The target was translation initiation factor 2 subunit alpha (eIF2α) from Pyrococcus abyssi.

Target sequence: AREYPEEGEFVVATVKRIHNYGAFLELDEYPGKEAFMHISEVASTWVRNIRDYLKEGQKVVAKVIRVDPRKGHIDLSLRRVTQQQRKAKLQEFKRAQKAENLLKLAAEKLGKDFETAWREVWVPLEEEWGEVYAAFEDAAKDGIDVLKGHVPDEWLPVLKEIIDNYVEVPTVTIDAEFEITVPKPNGVEIIKEALIRARDRANKEKDVEVKFTYLGAPRYRIDITAPDYYKAEEVLESIAEEILRVIKEAGGEATLLRKEK

Starting nanobody, numbered sequentially along the chain: QVQLQESGGGLVQAGGSLRLSCAASGSLFRWFAMGWYRQAPGKEREFVATITSGGSTYYADSVKGRFTISRDNAKNTVYLQMNSLKPEDTAVYYCAADFSGWWFYGWPDLYDAWGQGTQVTVSS

All structures and outcomes here were predicted computationally, and none was checked by experiment.

The first design made two mutations in the binder's CDR1 loop, S27L and R30N. Neither old residue had an identifiable partner, because the starting nanobody could not be placed reliably on the target. After these mutations, predicted affinity was about the same. The binding mode remained unresolved, and the starting sequence stayed on as the parent, the best design so far and the basis for the next.

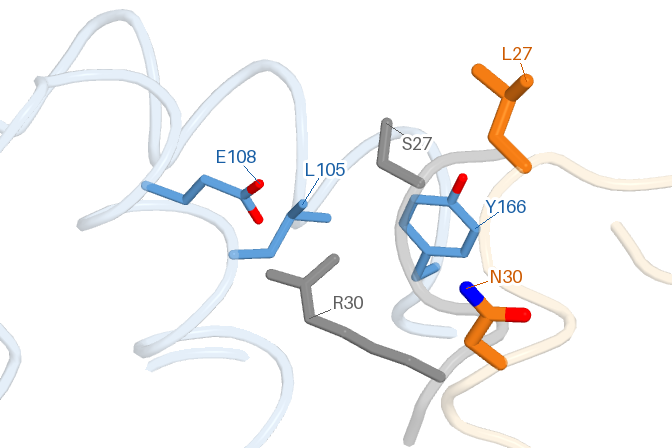
S27L and R30N near target L105, E108 and Y166, with old side chains in gray, new ones in orange and target residues in blue. Here and below, any dashes link polar atoms that lie close in one sampled model; a bond that most other predictions lack is treated as absent in the text.

The next design changed only the serine, which again had no defined contacts to lose. Introducing S27I gave no real shift in predicted binding, and still no dependable placement. A branched hydrocarbon at this position was apparently not enough to anchor the loop, and the parent was unchanged.

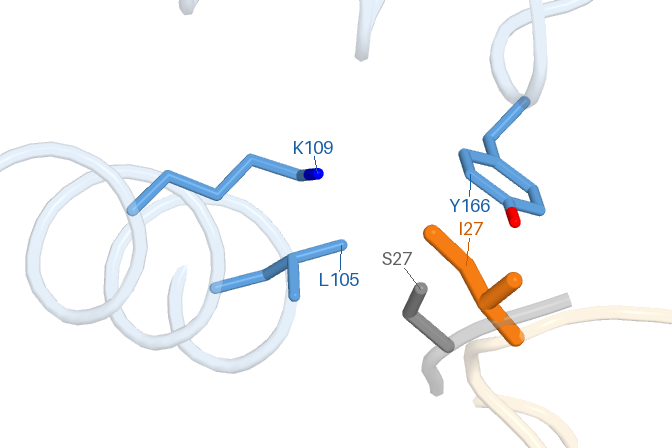
S27I, shown with target L105, K109 and Y166.

S27D and L28I came next, in the same unplaced stretch of CDR1. Predicted affinity improved over the parent, and the nanobody now settled into a well-defined position. Binder D27 formed a salt bridge with target K109, packed against L105 and hydrogen-bonded to Y166 through both backbone and side chain. Binder I28 lay against target L105 and Y166. An acid beside a compact hydrophobic residue plausibly suited this helical surface, where a lysine borders a nonpolar patch, though neither mutation could be credited alone. Both were carried forward.

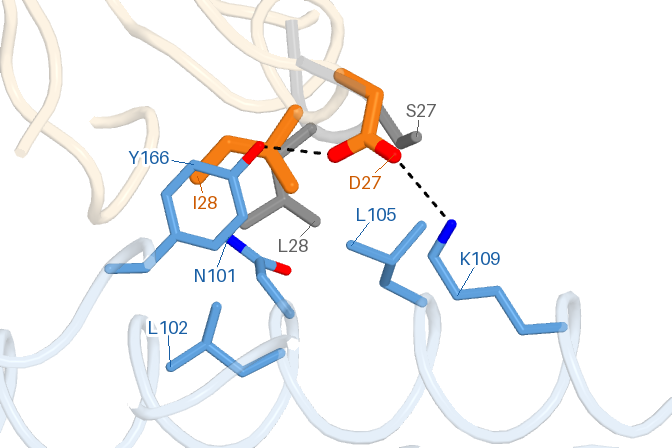
S27D and L28I among target N101, L102, L105, K109 and Y166.

The following design combined I28L with R30S. In the parent, I28 rested on target L105 and Y166, while binder R30 made a salt bridge with target E108. For this pair, predicted binding was far lower, and the complex lost its defined arrangement. Removing the charge pair, changing the branching at position 28, or both could have unsettled CDR1. Neither mutation was kept.

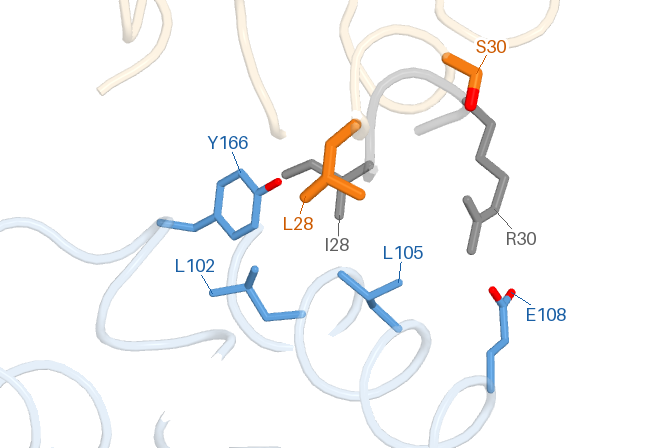
I28L and R30S, with target L102, L105, E108 and Y166.

In CDR3, F99T replaced a phenylalanine that packed against target K98 and L102 and hydrogen-bonded through its backbone to N101. Predicted affinity went down. The threonine still touched target K98 and made a hydrogen bond to it, but the L102 and N101 contacts were gone. Further along the loop, binder F104 lost its packing on target V12 and K59. A short, polar, β-branched side chain probably filled this site poorly and shifted the loop, so the parent retained F99.

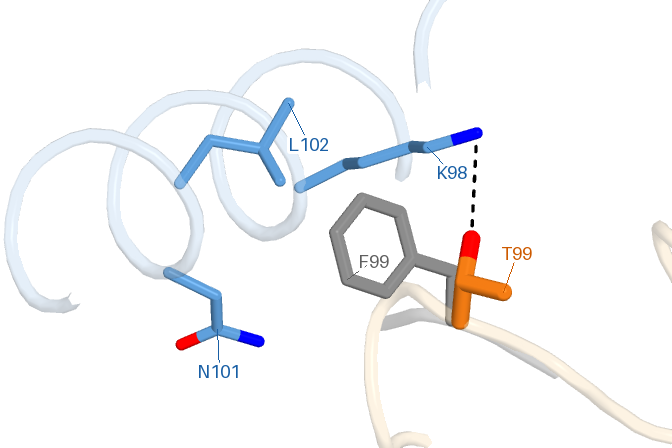
F99T beside target K98, N101 and L102.

Back in CDR1, I28L was paired with R30L, again altering the residue that sat on target L105 and Y166 and the arginine that paired with target E108. The prediction classed this mutant as strongly affinity-reducing. No reliable binding mode emerged, and it was dropped. Leucine, like serine, cannot replace a salt bridge, but both designs that removed the arginine from this parent also carried I28L, so the two effects could not be separated.

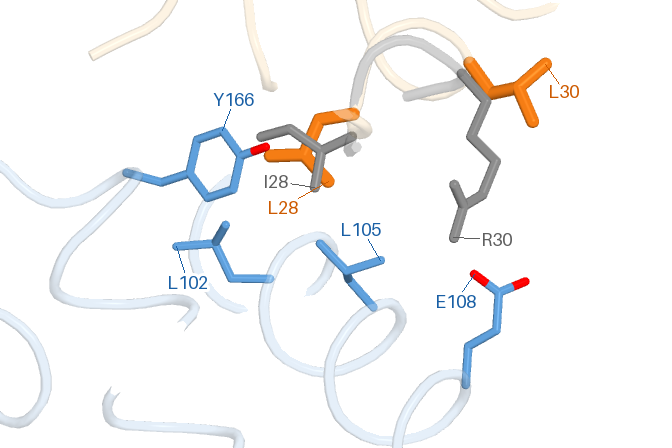
I28L and R30L, with target L102, L105, E108 and Y166.

F99M revisited the CDR3 phenylalanine lying against target K98 and L102. After this mutation, predicted affinity was higher. Methionine preserved the packing on target K98 and the backbone hydrogen bond to N101, and it contacted Y166 in place of L102. Taken with the threonine result, this suggested that the site needed a nonpolar side chain with some reach, and that a flexible chain fitted better than a rigid ring. This design became the parent.

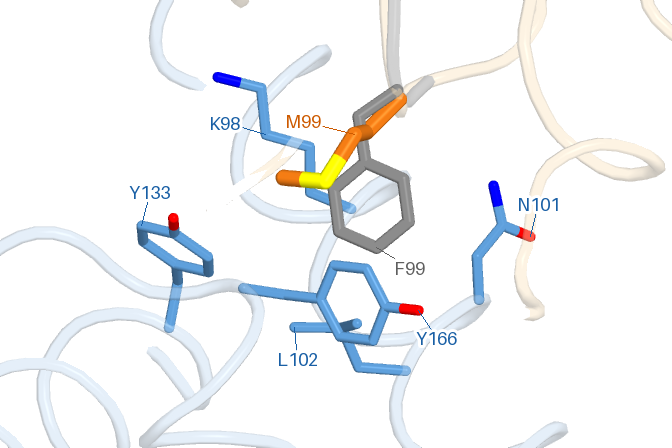
F99M among target K98, N101, L102, Y133 and Y166.

Next door, S100W put a tryptophan where a small serine had been tucked against target K94. Introducing it brought a steep decline in predicted binding, and the nanobody could no longer be placed with confidence. The likeliest explanation was that an indole ring needed more room than there was between CDR3 and the target helix. The serine stayed.

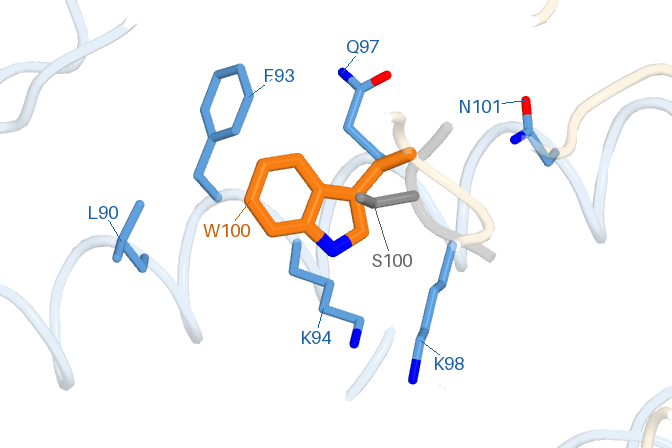
S100W, shown with target L90, F93, K94, Q97, K98 and N101.

W102Y exchanged one CDR3 aromatic for another. The tryptophan had packed against target K59 and Q97 and hydrogen-bonded to Q97. The computed affinity was an improvement over the parent. Tyrosine gave up that hydrogen bond, but kept the packing and added contact with target F93. The smaller ring may have nestled more easily against this aromatic neighbor, making fit more valuable than the lost polar contact. W102Y was carried forward.

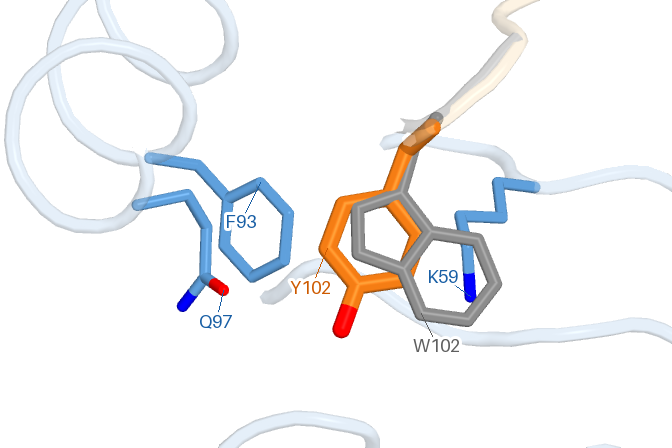
W102Y next to target K59, F93 and Q97.

W107D put an acid in place of the CDR3 tryptophan that leaned on target R86. For this mutation, predicted binding was lower. The aspartate only grazed target R86 and K87 and formed no salt bridge with either. New polar contacts elsewhere, including a salt bridge from binder D112 to target K94, did not compensate, and binder M99 and F104 lost their packing on target Y166 and K94, respectively. A broad ring seemed more useful here than a complementary charge on a short side chain, and W107 was retained.

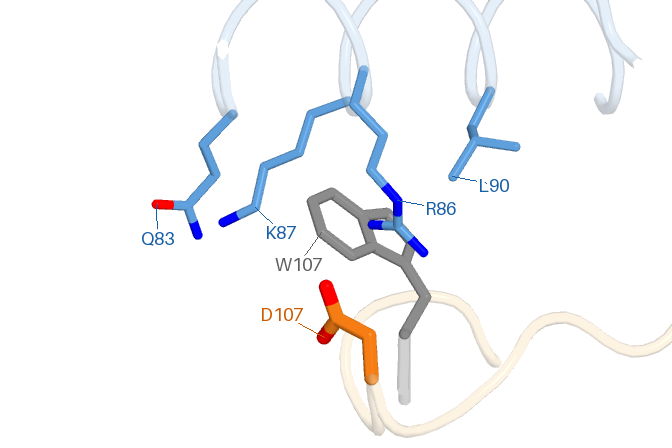
W107D near target Q83, R86, K87 and L90.

The next design joined Y58S in CDR2 with Y105Q in CDR3. Both tyrosines lay at the fringe of the interface, the former brushing target G57 and the latter target K55 and Q58. Predicted affinity edged up slightly. The new serine barely reached target K55, and the glutamine had no consistent partner. Elsewhere, binder L110 gained packing on target K87, while binder F104 lost it on target V12. These contacts did not clearly explain the small gain, but both mutations entered the parent.

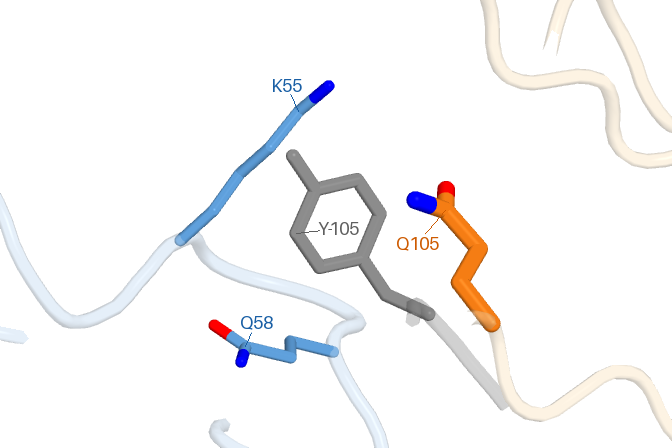
Y105Q, shown with target K55 and Q58.

W31K replaced a CDR1 tryptophan that spread across target N101, K104 and L105. In the prediction, this mutant was roughly affinity-neutral. The lysine kept contact with target N101 but brought its positive charge close to K104. Meanwhile, binder I28 picked up target N101 and binder F104 regained target V12, which may have offset any cost. The large ring appeared dispensable, but with no clear gain the parent kept W31.

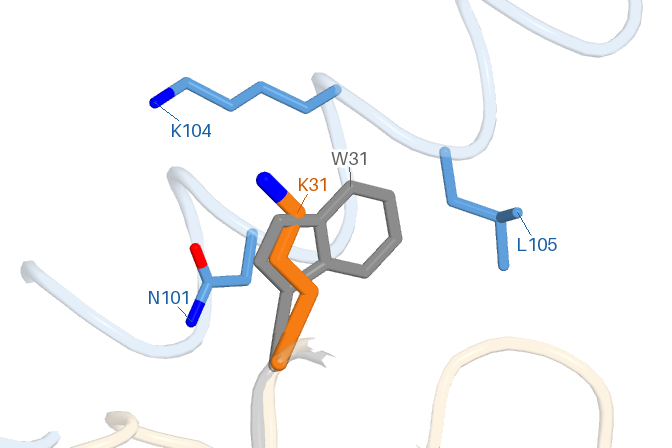
W31K beside target N101, K104 and L105.

S100W was then combined with L110D, both in CDR3. In this parent, S100 touched target K94 and made a backbone hydrogen bond to N101, while binder L110 packed against target K87, L90 and Q91. After the two mutations, predicted affinity was far lower. The tryptophan lay against target K94, K98 and L102 without the bond to N101, and the aspartate traded the leucine's packing for a backbone hydrogen bond to target K94. Since S100W alone had already been damaging, bulk at position 100 was the likelier culprit. The design was set aside.

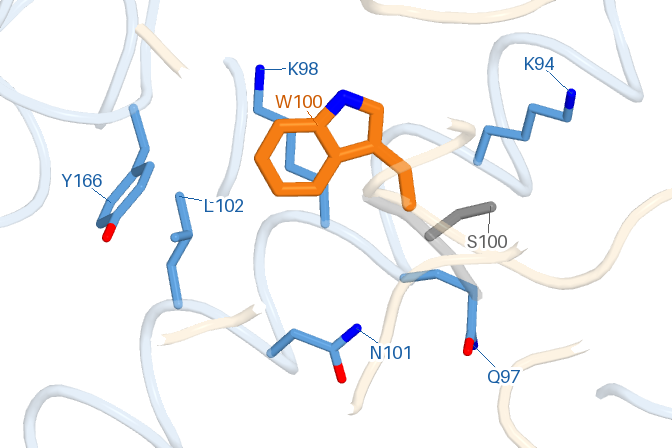
S100W among target K94, Q97, K98, N101, L102 and Y166.

Another CDR1 design paired D27L with W31P. Binder D27 had supplied the salt bridge to target K109, hydrogen bonds to Y166 and packing on L105, and binder W31 had covered target N101, K104 and L105. Introducing the pair produced a large decline in predicted binding. The leucine rested on target N165 and Y166 with none of the aspartate's polar contacts, and the proline touched target N101 and L105. Binder I28 also came away from target L102 and L105. Losing the acidic anchor probably hurt, though proline's constraint on the backbone could have contributed. Neither mutation was kept.

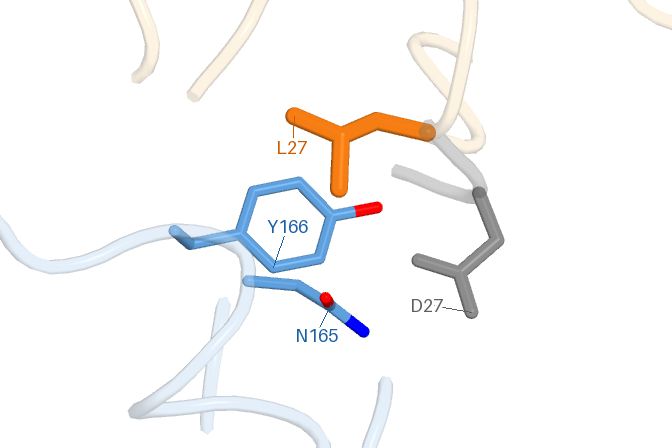
D27L near target N165 and Y166, with the old binder laid onto the new pose.

W31F and L110E changed CDR1 and CDR3 together, replacing the tryptophan on target N101, K104 and L105 and the leucine on target K87, L90 and Q91. Predicted affinity improved over the parent, and both mutations were kept. The phenylalanine still packed against target N101 and K104, and the glutamate made a backbone hydrogen bond to target K94. Binder W107 gained packing on target F93 and K94, binder Q105 made a backbone hydrogen bond to target R86, and binder K64 no longer sat close to the like-charged target K55. Although some packing was lost elsewhere, CDR3 may have seated better overall. Neither mutation was tested alone, so their separate contributions remained unknown.

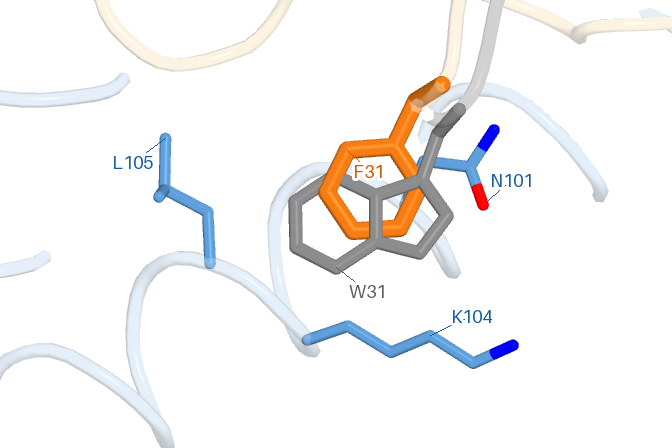
W31F beside target N101, K104 and L105.

That design was the best of the series, with a confidently modelled interface and far better predicted binding than the start. It carried S27D, L28I, W31F, Y58S, F99M, W102Y, Y105Q and L110E.

Final sequence: QVQLQESGGGLVQAGGSLRLSCAASGDIFRFFAMGWYRQAPGKEREFVATITSGGSTSYADSVKGRFTISRDNAKNTVYLQMNSLKPEDTAVYYCAADMSGYWFQGWPDEYDAWGQGTQVTVSS

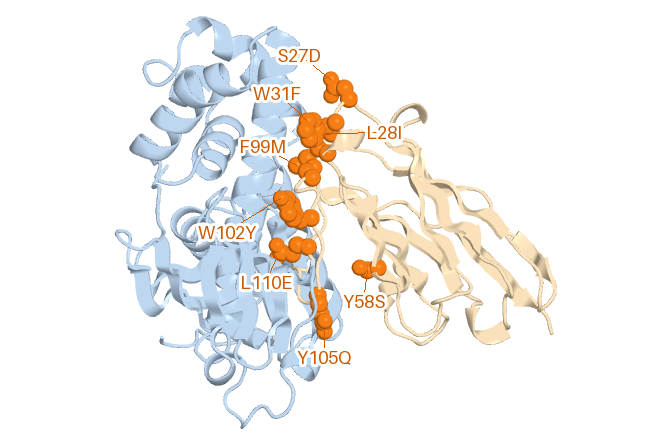
The whole final complex, with the target in pale blue, the binder in pale orange and side chains that differ from the start as orange spheres.

Against this largely helical, lysine-rich surface, the predictions favored a binder that combined well-placed charges with snug nonpolar packing. In CDR1, that meant an aspartate at 27 for target K109 and Y166, an isoleucine at 28 for target L105 and Y166, and an arginine at 30 for target E108, although the support for each came from paired mutations. Binder position 31 was more forgiving, with phenylalanine in the best design and lysine tolerated.

In CDR3, the predictions favored a long, flexible, nonpolar side chain at 99 against target K98 and Y166, a small residue at 100 beside target K94, a tyrosine at 102 against target K59, F93 and Q97, and a large aromatic at 107 over target L90, F93 and K94. Binder F104 and P108 added packing around target L90, and binder D98 and D112 paired with target K94 and K98, respectively, though these positions were never varied. The changes to avoid were bulk at binder position 100, a short polar residue at 99 or 107, and CDR1 combinations that gave up the salt bridge at 27 or 30.